A phenylalanine in a loop near the C-terminus marked one edge of the site on the target, a nuclear transport factor 2 family protein from Streptomyces acidiscabies. A three-helix, 70-residue minibinder was modelled against it and varied in successive rounds. All structures and outcomes here were predicted by a model, and none was tested experimentally.

Target sequence: MPDEAACKRMVVDYAERINAGDIEGVLDLFTDDVVFADPVGRPPMVGKGDLRRHLELAVECGTHEVPGPPVSSMDERFVAVYSTITVQRPKPMTFRVIGIVELDENGLGVKVDAYWGVTDVTIEEFATVTGPEGVRA

Starting binder: MLSIEERRRRIAQKLAMIYFIIRLSGPGVPKEEVDRFFLEQLEALAAAGDDEEAVSRLERLVDSILEALR

A model of the two together, with the target as the first chain:
Amino acid sequence: MPDEAACKRMVVDYAERINAGDIEGVLDLFTDDVVFADPVGRPPMVGKGDLRRHLELAVECGTHEVPGPPVSSMDERFVAVYSTITVQRPKPMTFRVIGIVELDENGLGVKVDAYWGVTDVTIEEFATVTGPEGVRA
Amino acid sequence: MLSIEERRRRIAQKLAMIYFIIRLSGPGVPKEEVDRFFLEQLEALAAAGDDEEAVSRLERLVDSILEALR
């Protein structure tokens, strides 16, 4: 059984490995039959085949993930993390994502729910299209 | 009721969501075609400015695509 620190490390490892372009290392964090919803509200990816394609896209787009402090559940079965995710291609964009990871008894991710909606993504070019310089939503 | 500025910003946000849904879902659409569509619509949005008809047309396009992707 993973302890609380190991559960929290899993989501930190995810970000570090995706930022390094280490797709195989990211896949090693999950079970073979992982269910990954991104975003929640769309049909999830099921299994490492679908997840690999997702990770290849992330790396291709120049993804950089900055996780906030992870929060775990009392039973050490869930970890939640708020992450700021940027991509550079096809245009610079920023996503605000809350990820919830369910872990199995070996500390592997069995389910991921990534929450983000329309207003949680910003295309930098259009954050300032009609407004003055300064703070943008 | 959104201002035309807010509507333009929302169109861009919807285009970003559409891009990644199509790319993440793994349909048979080549990356280059999805990139081209996305960039063309962003260019059209920039060119539309505050033109109500142009903004409304883009709005209907992105909303129709999102509905189809549901």

Round 1 put glutamine in place of Leu24, a first-helix residue that lay against target His54 and Leu57. Predicted affinity rose, and this became the current lead. Gln24 hydrogen-bonded to target His54 and the Asp38 backbone, suggesting that its amide satisfied polar groups that leucine could not.

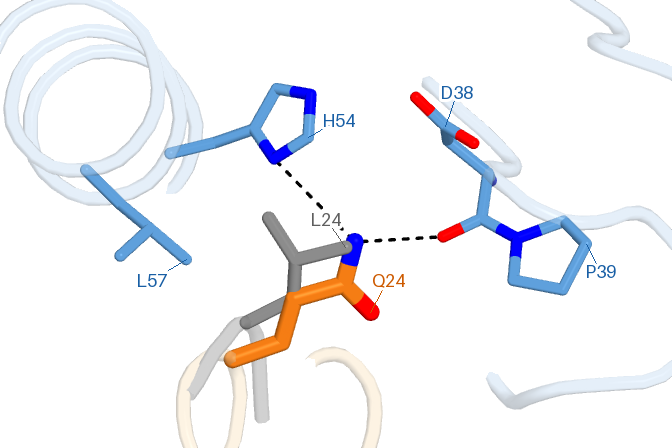
Binder Leu24 (gray) and its glutamine replacement (orange), with target Asp38, Pro39, His54 and Leu57 (blue). Dashes in these pictures mark polar contacts in a single prediction; the description keeps to bonds found in a majority of the models.

Round 2 tried serine in place of Ala46, on the second helix, which grazed target Glu125 and Phe126. The prediction was essentially unchanged, and alanine stayed. Serine made the same marginal contacts.

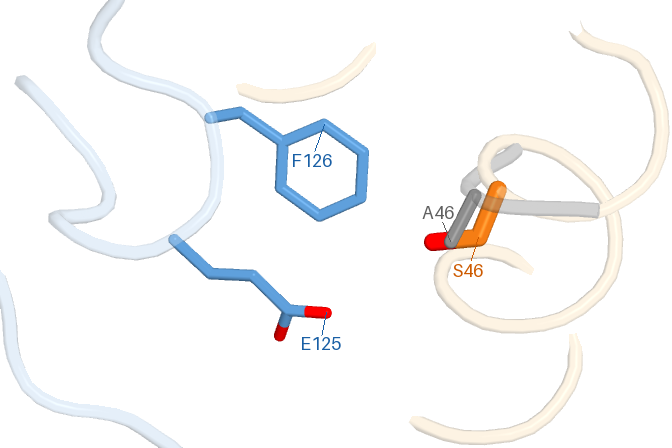
Serine in place of Ala46, beside target Glu125 and Phe126.

Round 3 put alanine in place of Lys14, which rested on target Val118 from the first helix. The variant came out about level and was not kept. Alanine hardly reached Val118, but binder Gln13 gained packing and a hydrogen bond with target Thr119, perhaps compensating.

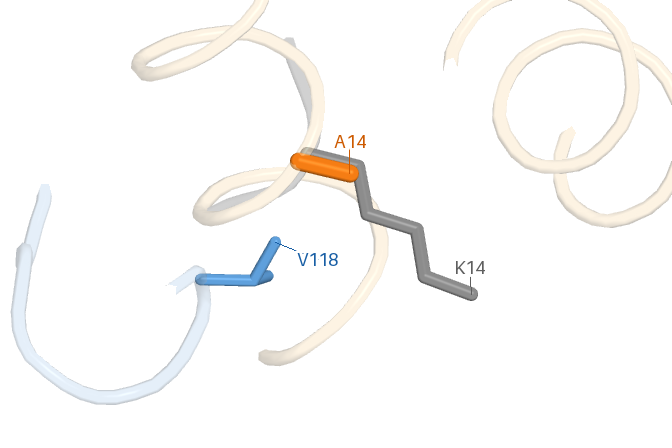
Alanine in place of Lys14, beside target Val118.

Round 4 combined glycine in place of Ala16, which touched target Met93, Val121 and Ile123, with arginine in place of second-helix Phe38, which touched target Pro90, Lys91, Met93 and Ile123. Predicted affinity fell sharply, and both were discarded. The model could not place this binder reliably. Glycine may have loosened the first helix, or arginine's charge may have suited the largely nonpolar patch poorly.

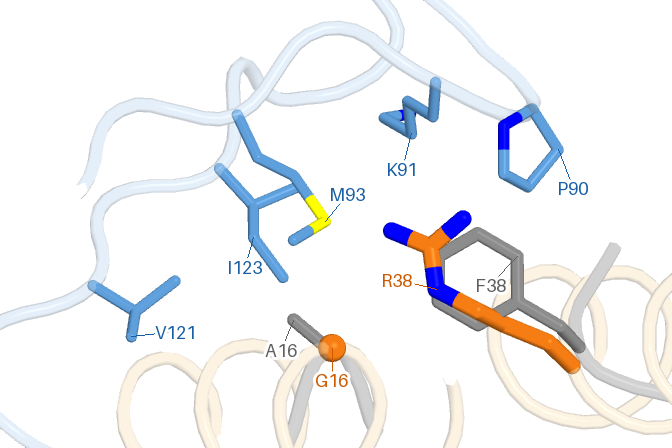
Glycine in place of Ala16 and arginine in place of Phe38, with target Pro90, Lys91, Met93, Val121 and Ile123.

Round 5 paired serine in place of Met1, which had no stable target contact, with valine in place of second-helix Leu45, which leaned on target Phe126. The pair came out ahead in the prediction and joined Gln24 in the current lead. Val45 still met Phe126, and binder Arg9 now lay against that residue and hydrogen-bonded to its backbone, while binder Ala16 lost its packing. The smaller valine may have let the target loop settle differently, though neither swap was tested alone.

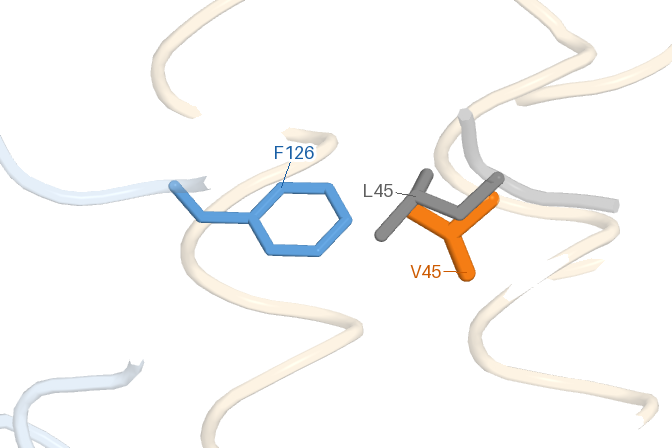
Valine in place of Leu45, beside target Phe126.

Round 6 returned to serine in place of Ala46, which now sat against target Phe126. Predicted affinity held about steady, and the lead stood. Serine hydrogen-bonded to target Glu125, possibly gaining little over bonding to water.

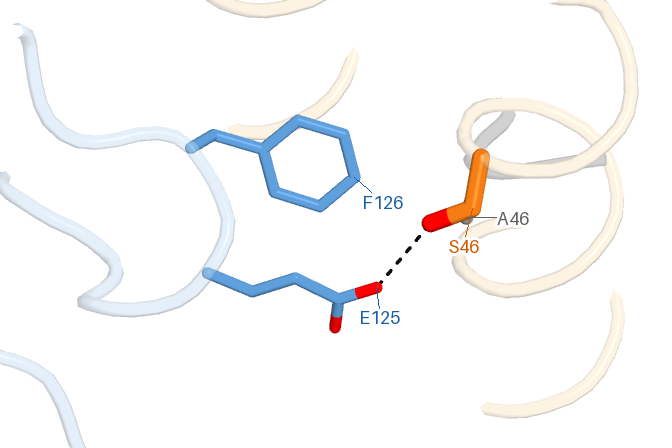
Serine in place of Ala46, with target Glu125 and Phe126.

Round 7 introduced lysine in place of first-helix Arg8, which brushed target Phe126, and asparagine in place of Asp50, a loop residue without lasting target contact. The prediction scarcely moved, and neither was retained. Both positions stayed peripheral. Elsewhere, binder Asp35 formed a salt bridge with target Arg89, perhaps offset by the like charge of binder Arg23 nearby.

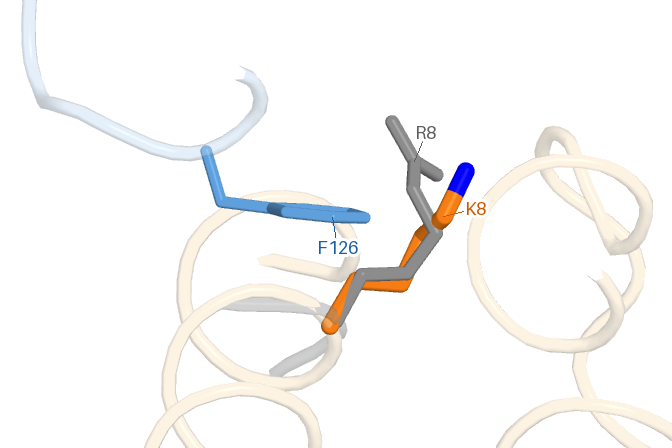
Lysine in place of Arg8, near target Phe126.

Round 8 tested methionine in place of Phe38, then in contact with target Pro90 and Met93. By the model, it was about as likely to bind, and phenylalanine remained. Methionine kept both contacts, suggesting that nonpolar bulk could serve without an aromatic ring.

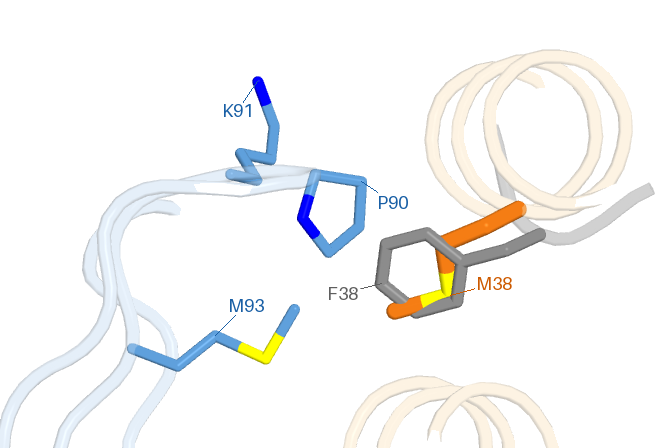
Methionine in place of Phe38, with target Pro90, Lys91 and Met93.

Round 9 put tyrosine in place of Gly26 and lysine in place of Arg70, loop residues that skimmed target Arg53 and Arg42, respectively. The prediction was a near tie, leaving the lead unchanged. Tyr26 found no consistent partner and Lys70 stayed marginal, so both probably contributed little. Binder Lys31 lost its salt bridge to target Glu60, while some packing was gained elsewhere.

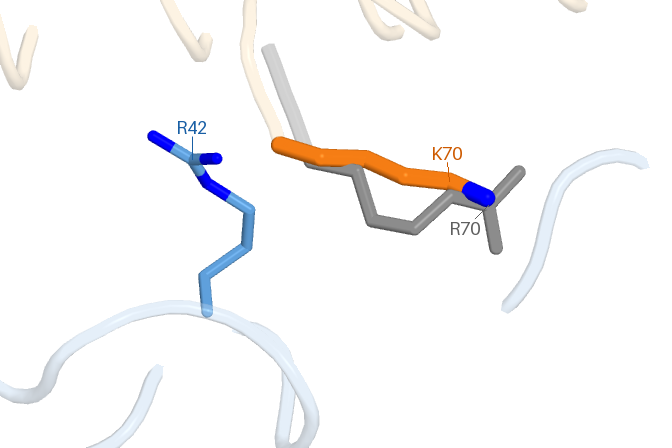
Lysine in place of Arg70, near target Arg42.

Round 10 tried glutamate in place of Ala46, which adjoined target Phe126. Predicted affinity was similar, and the swap was dropped. Glutamate also lay against Phe126, consistent with an edge position tolerant of size and charge.

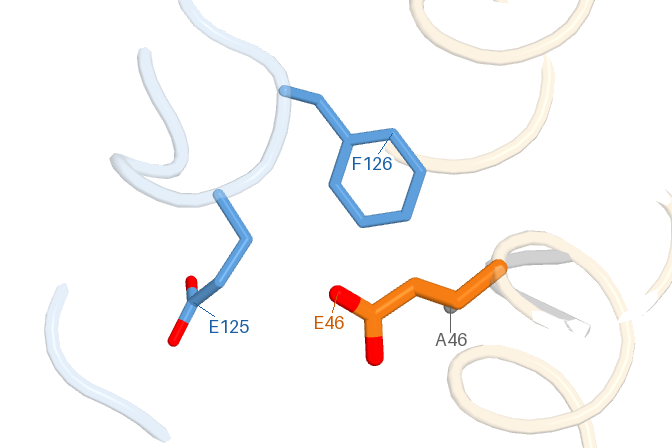
Glutamate in place of Ala46, with target Glu125 and Phe126.

Round 11 put glutamine in place of Phe38, which covered target Pro90 and Met93. This variant was less likely to bind, by the model, and was set aside. Gln38 kept Pro90, but both it and binder Phe20 lost Met93. Since the similarly sized methionine had been tolerated, polarity was the likely cause.

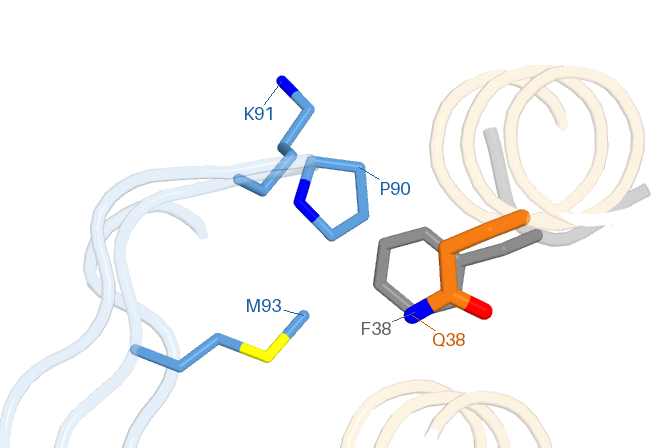
Glutamine in place of Phe38, with target Pro90, Lys91 and Met93.

Round 12 combined phenylalanine in place of first-helix Met17, which nestled against target Trp116, Gly117 and Val118, with glycine in place of Phe38, the partner of target Pro90 and Met93. The pair came out far behind in the prediction and was rejected. Phe17 exchanged Gly117 for target Pro39, and Gly38 made no sustained contact. Stripping away a large nonpolar side chain plausibly hurt, although either swap could have contributed.

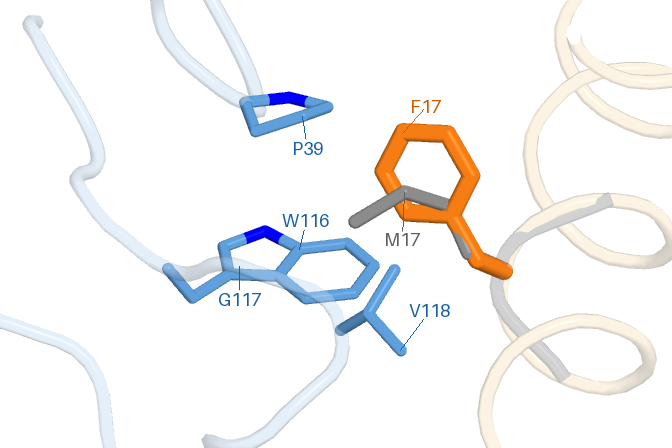
Phenylalanine in place of Met17, with target Pro39, Trp116, Gly117 and Val118.

Round 13 put aspartate in place of both Glu40 and Glu67, on the second and third helices, neither regularly touching the target. The prediction stayed about level, and the glutamates remained. The aspartates kept the same charge and also lay off the interface, which probably explained the result.

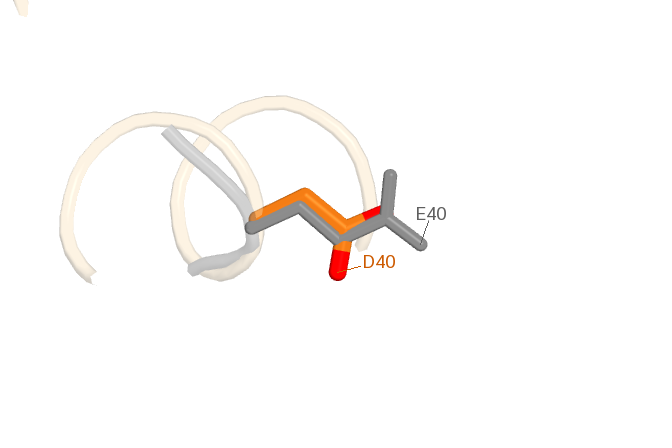
Aspartate in place of Glu40, with no target residue near enough to draw.

Round 14 tested tyrosine in place of Met17, which met target Trp116, Gly117 and Val118. Predicted affinity fell, so methionine stayed. Tyrosine touched target Pro39 and Trp116, while binder Arg9, Arg10 and Phe20 lost their packing against target Phe126, Val118 and Val87, respectively. The rigid ring seemingly fitted less well than a flexible chain and shifted its neighbours.

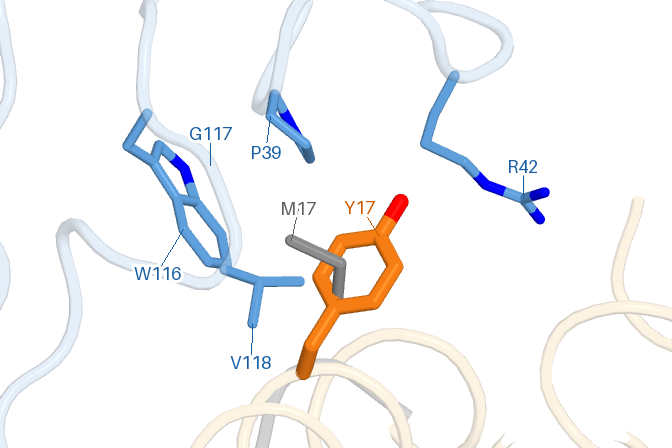
Tyrosine in place of Met17, with target Pro39, Arg42, Trp116, Gly117 and Val118.

Round 15 altered the first helix with glutamine in place of Arg10, which lay along target Val118 and Thr119, and alanine in place of Ile21, which pressed on target Arg42. The variant came out behind in the prediction and was not adopted. Gln10 kept only Thr119, and Ala21 scarcely reached Arg42. Lost packing at either shortened side chain could have been responsible.

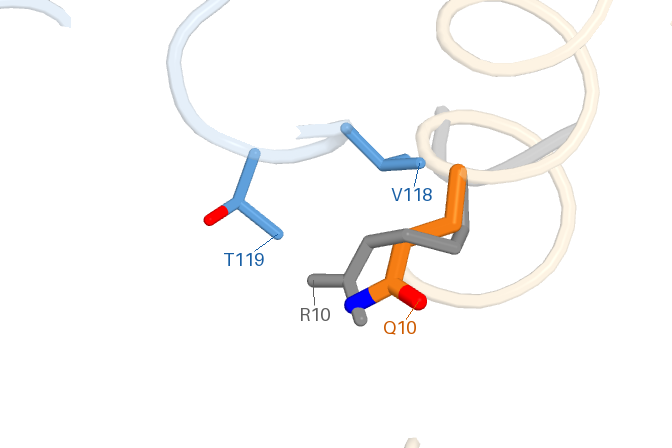
Glutamine in place of Arg10, beside target Val118 and Thr119.

Round 16 tried isoleucine in place of third-helix Leu69, whose backbone hydrogen-bonded to target Arg42. Predicted affinity barely changed, and leucine stayed. The bond persisted, as might be expected of a main-chain interaction.

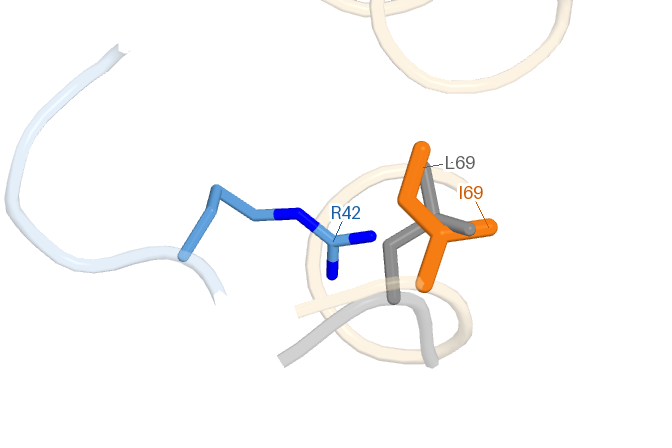
Isoleucine in place of Leu69, beside target Arg42.

Round 17 paired lysine in place of Arg9, which hydrogen-bonded to target Thr128 and the Phe126 backbone, with phenylalanine in place of Met17, which contacted target Trp116 through Val118. By the model, the pair was less likely to bind, and the lead stood. Lys9 lost the hydrogen bonds, and Phe17 again reached target Pro39. As with every ring tried at position 17, binder Arg10 and Phe20 lost target Val118 and Val87, respectively. This implicated the ring without clearing the lysine.

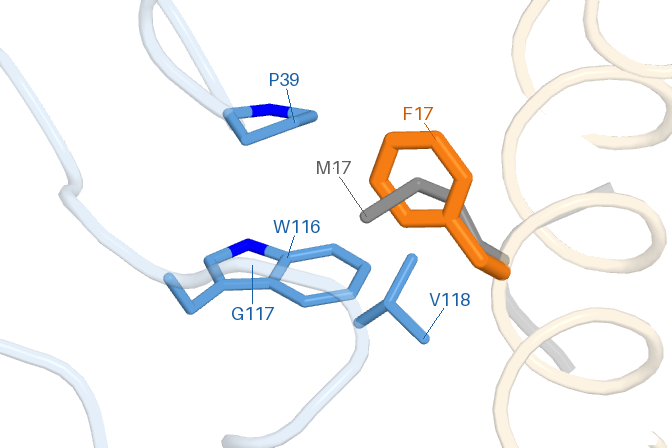
Phenylalanine in place of Met17, near target Pro39, Trp116, Gly117 and Val118.

The best design overall came from round 5, carrying serine in place of Met1, glutamine in place of Leu24 and valine in place of Leu45. It came out far ahead of the start in the prediction, with a confidently modelled interface.

Final binder: SLSIEERRRRIAQKLAMIYFIIRQSGPGVPKEEVDRFFLEQLEAVAAAGDDEEAVSRLERLVDSILEALR

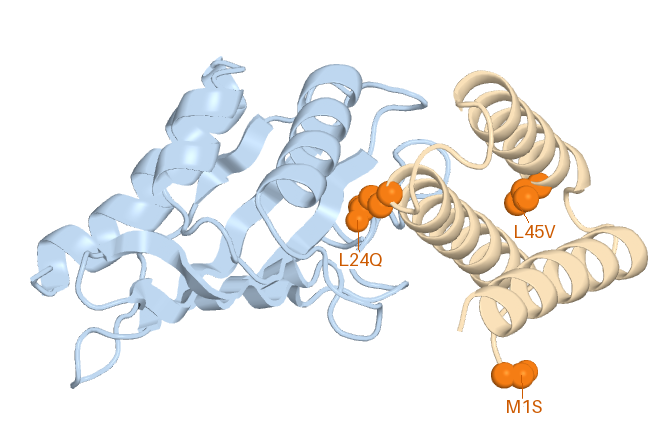
The final complex, with the target pale blue, the binder pale orange, and binder Ser1, Gln24 and Val45 side chains as orange spheres.

The predictions favored a nonpolar centre on the binder: flexible methionine at 17 against target Trp116 through Val118, and phenylalanine or methionine at 38 against target Pro90 and Met93. Binder Phe20, never varied, sat among target Cys61, Val87, Met93 and Phe95. Glutamine was preferred to leucine at 24, although its partners were uncertain, since the final model showed a backbone hydrogen bond to target Arg53 instead of the earlier bonds. The favored design also set Arg9 and Val45 against target Phe126, Arg10 against target Val118 and Ile21 against target Arg42, each supported only by paired swaps.

Swaps at binder positions 14, 46 and 69 made little difference. The predictions disfavored aromatic rings at 17 and polar residues at 38 and, less certainly, glycine at 16 or 38 and shorter side chains at 9, 10 and 21.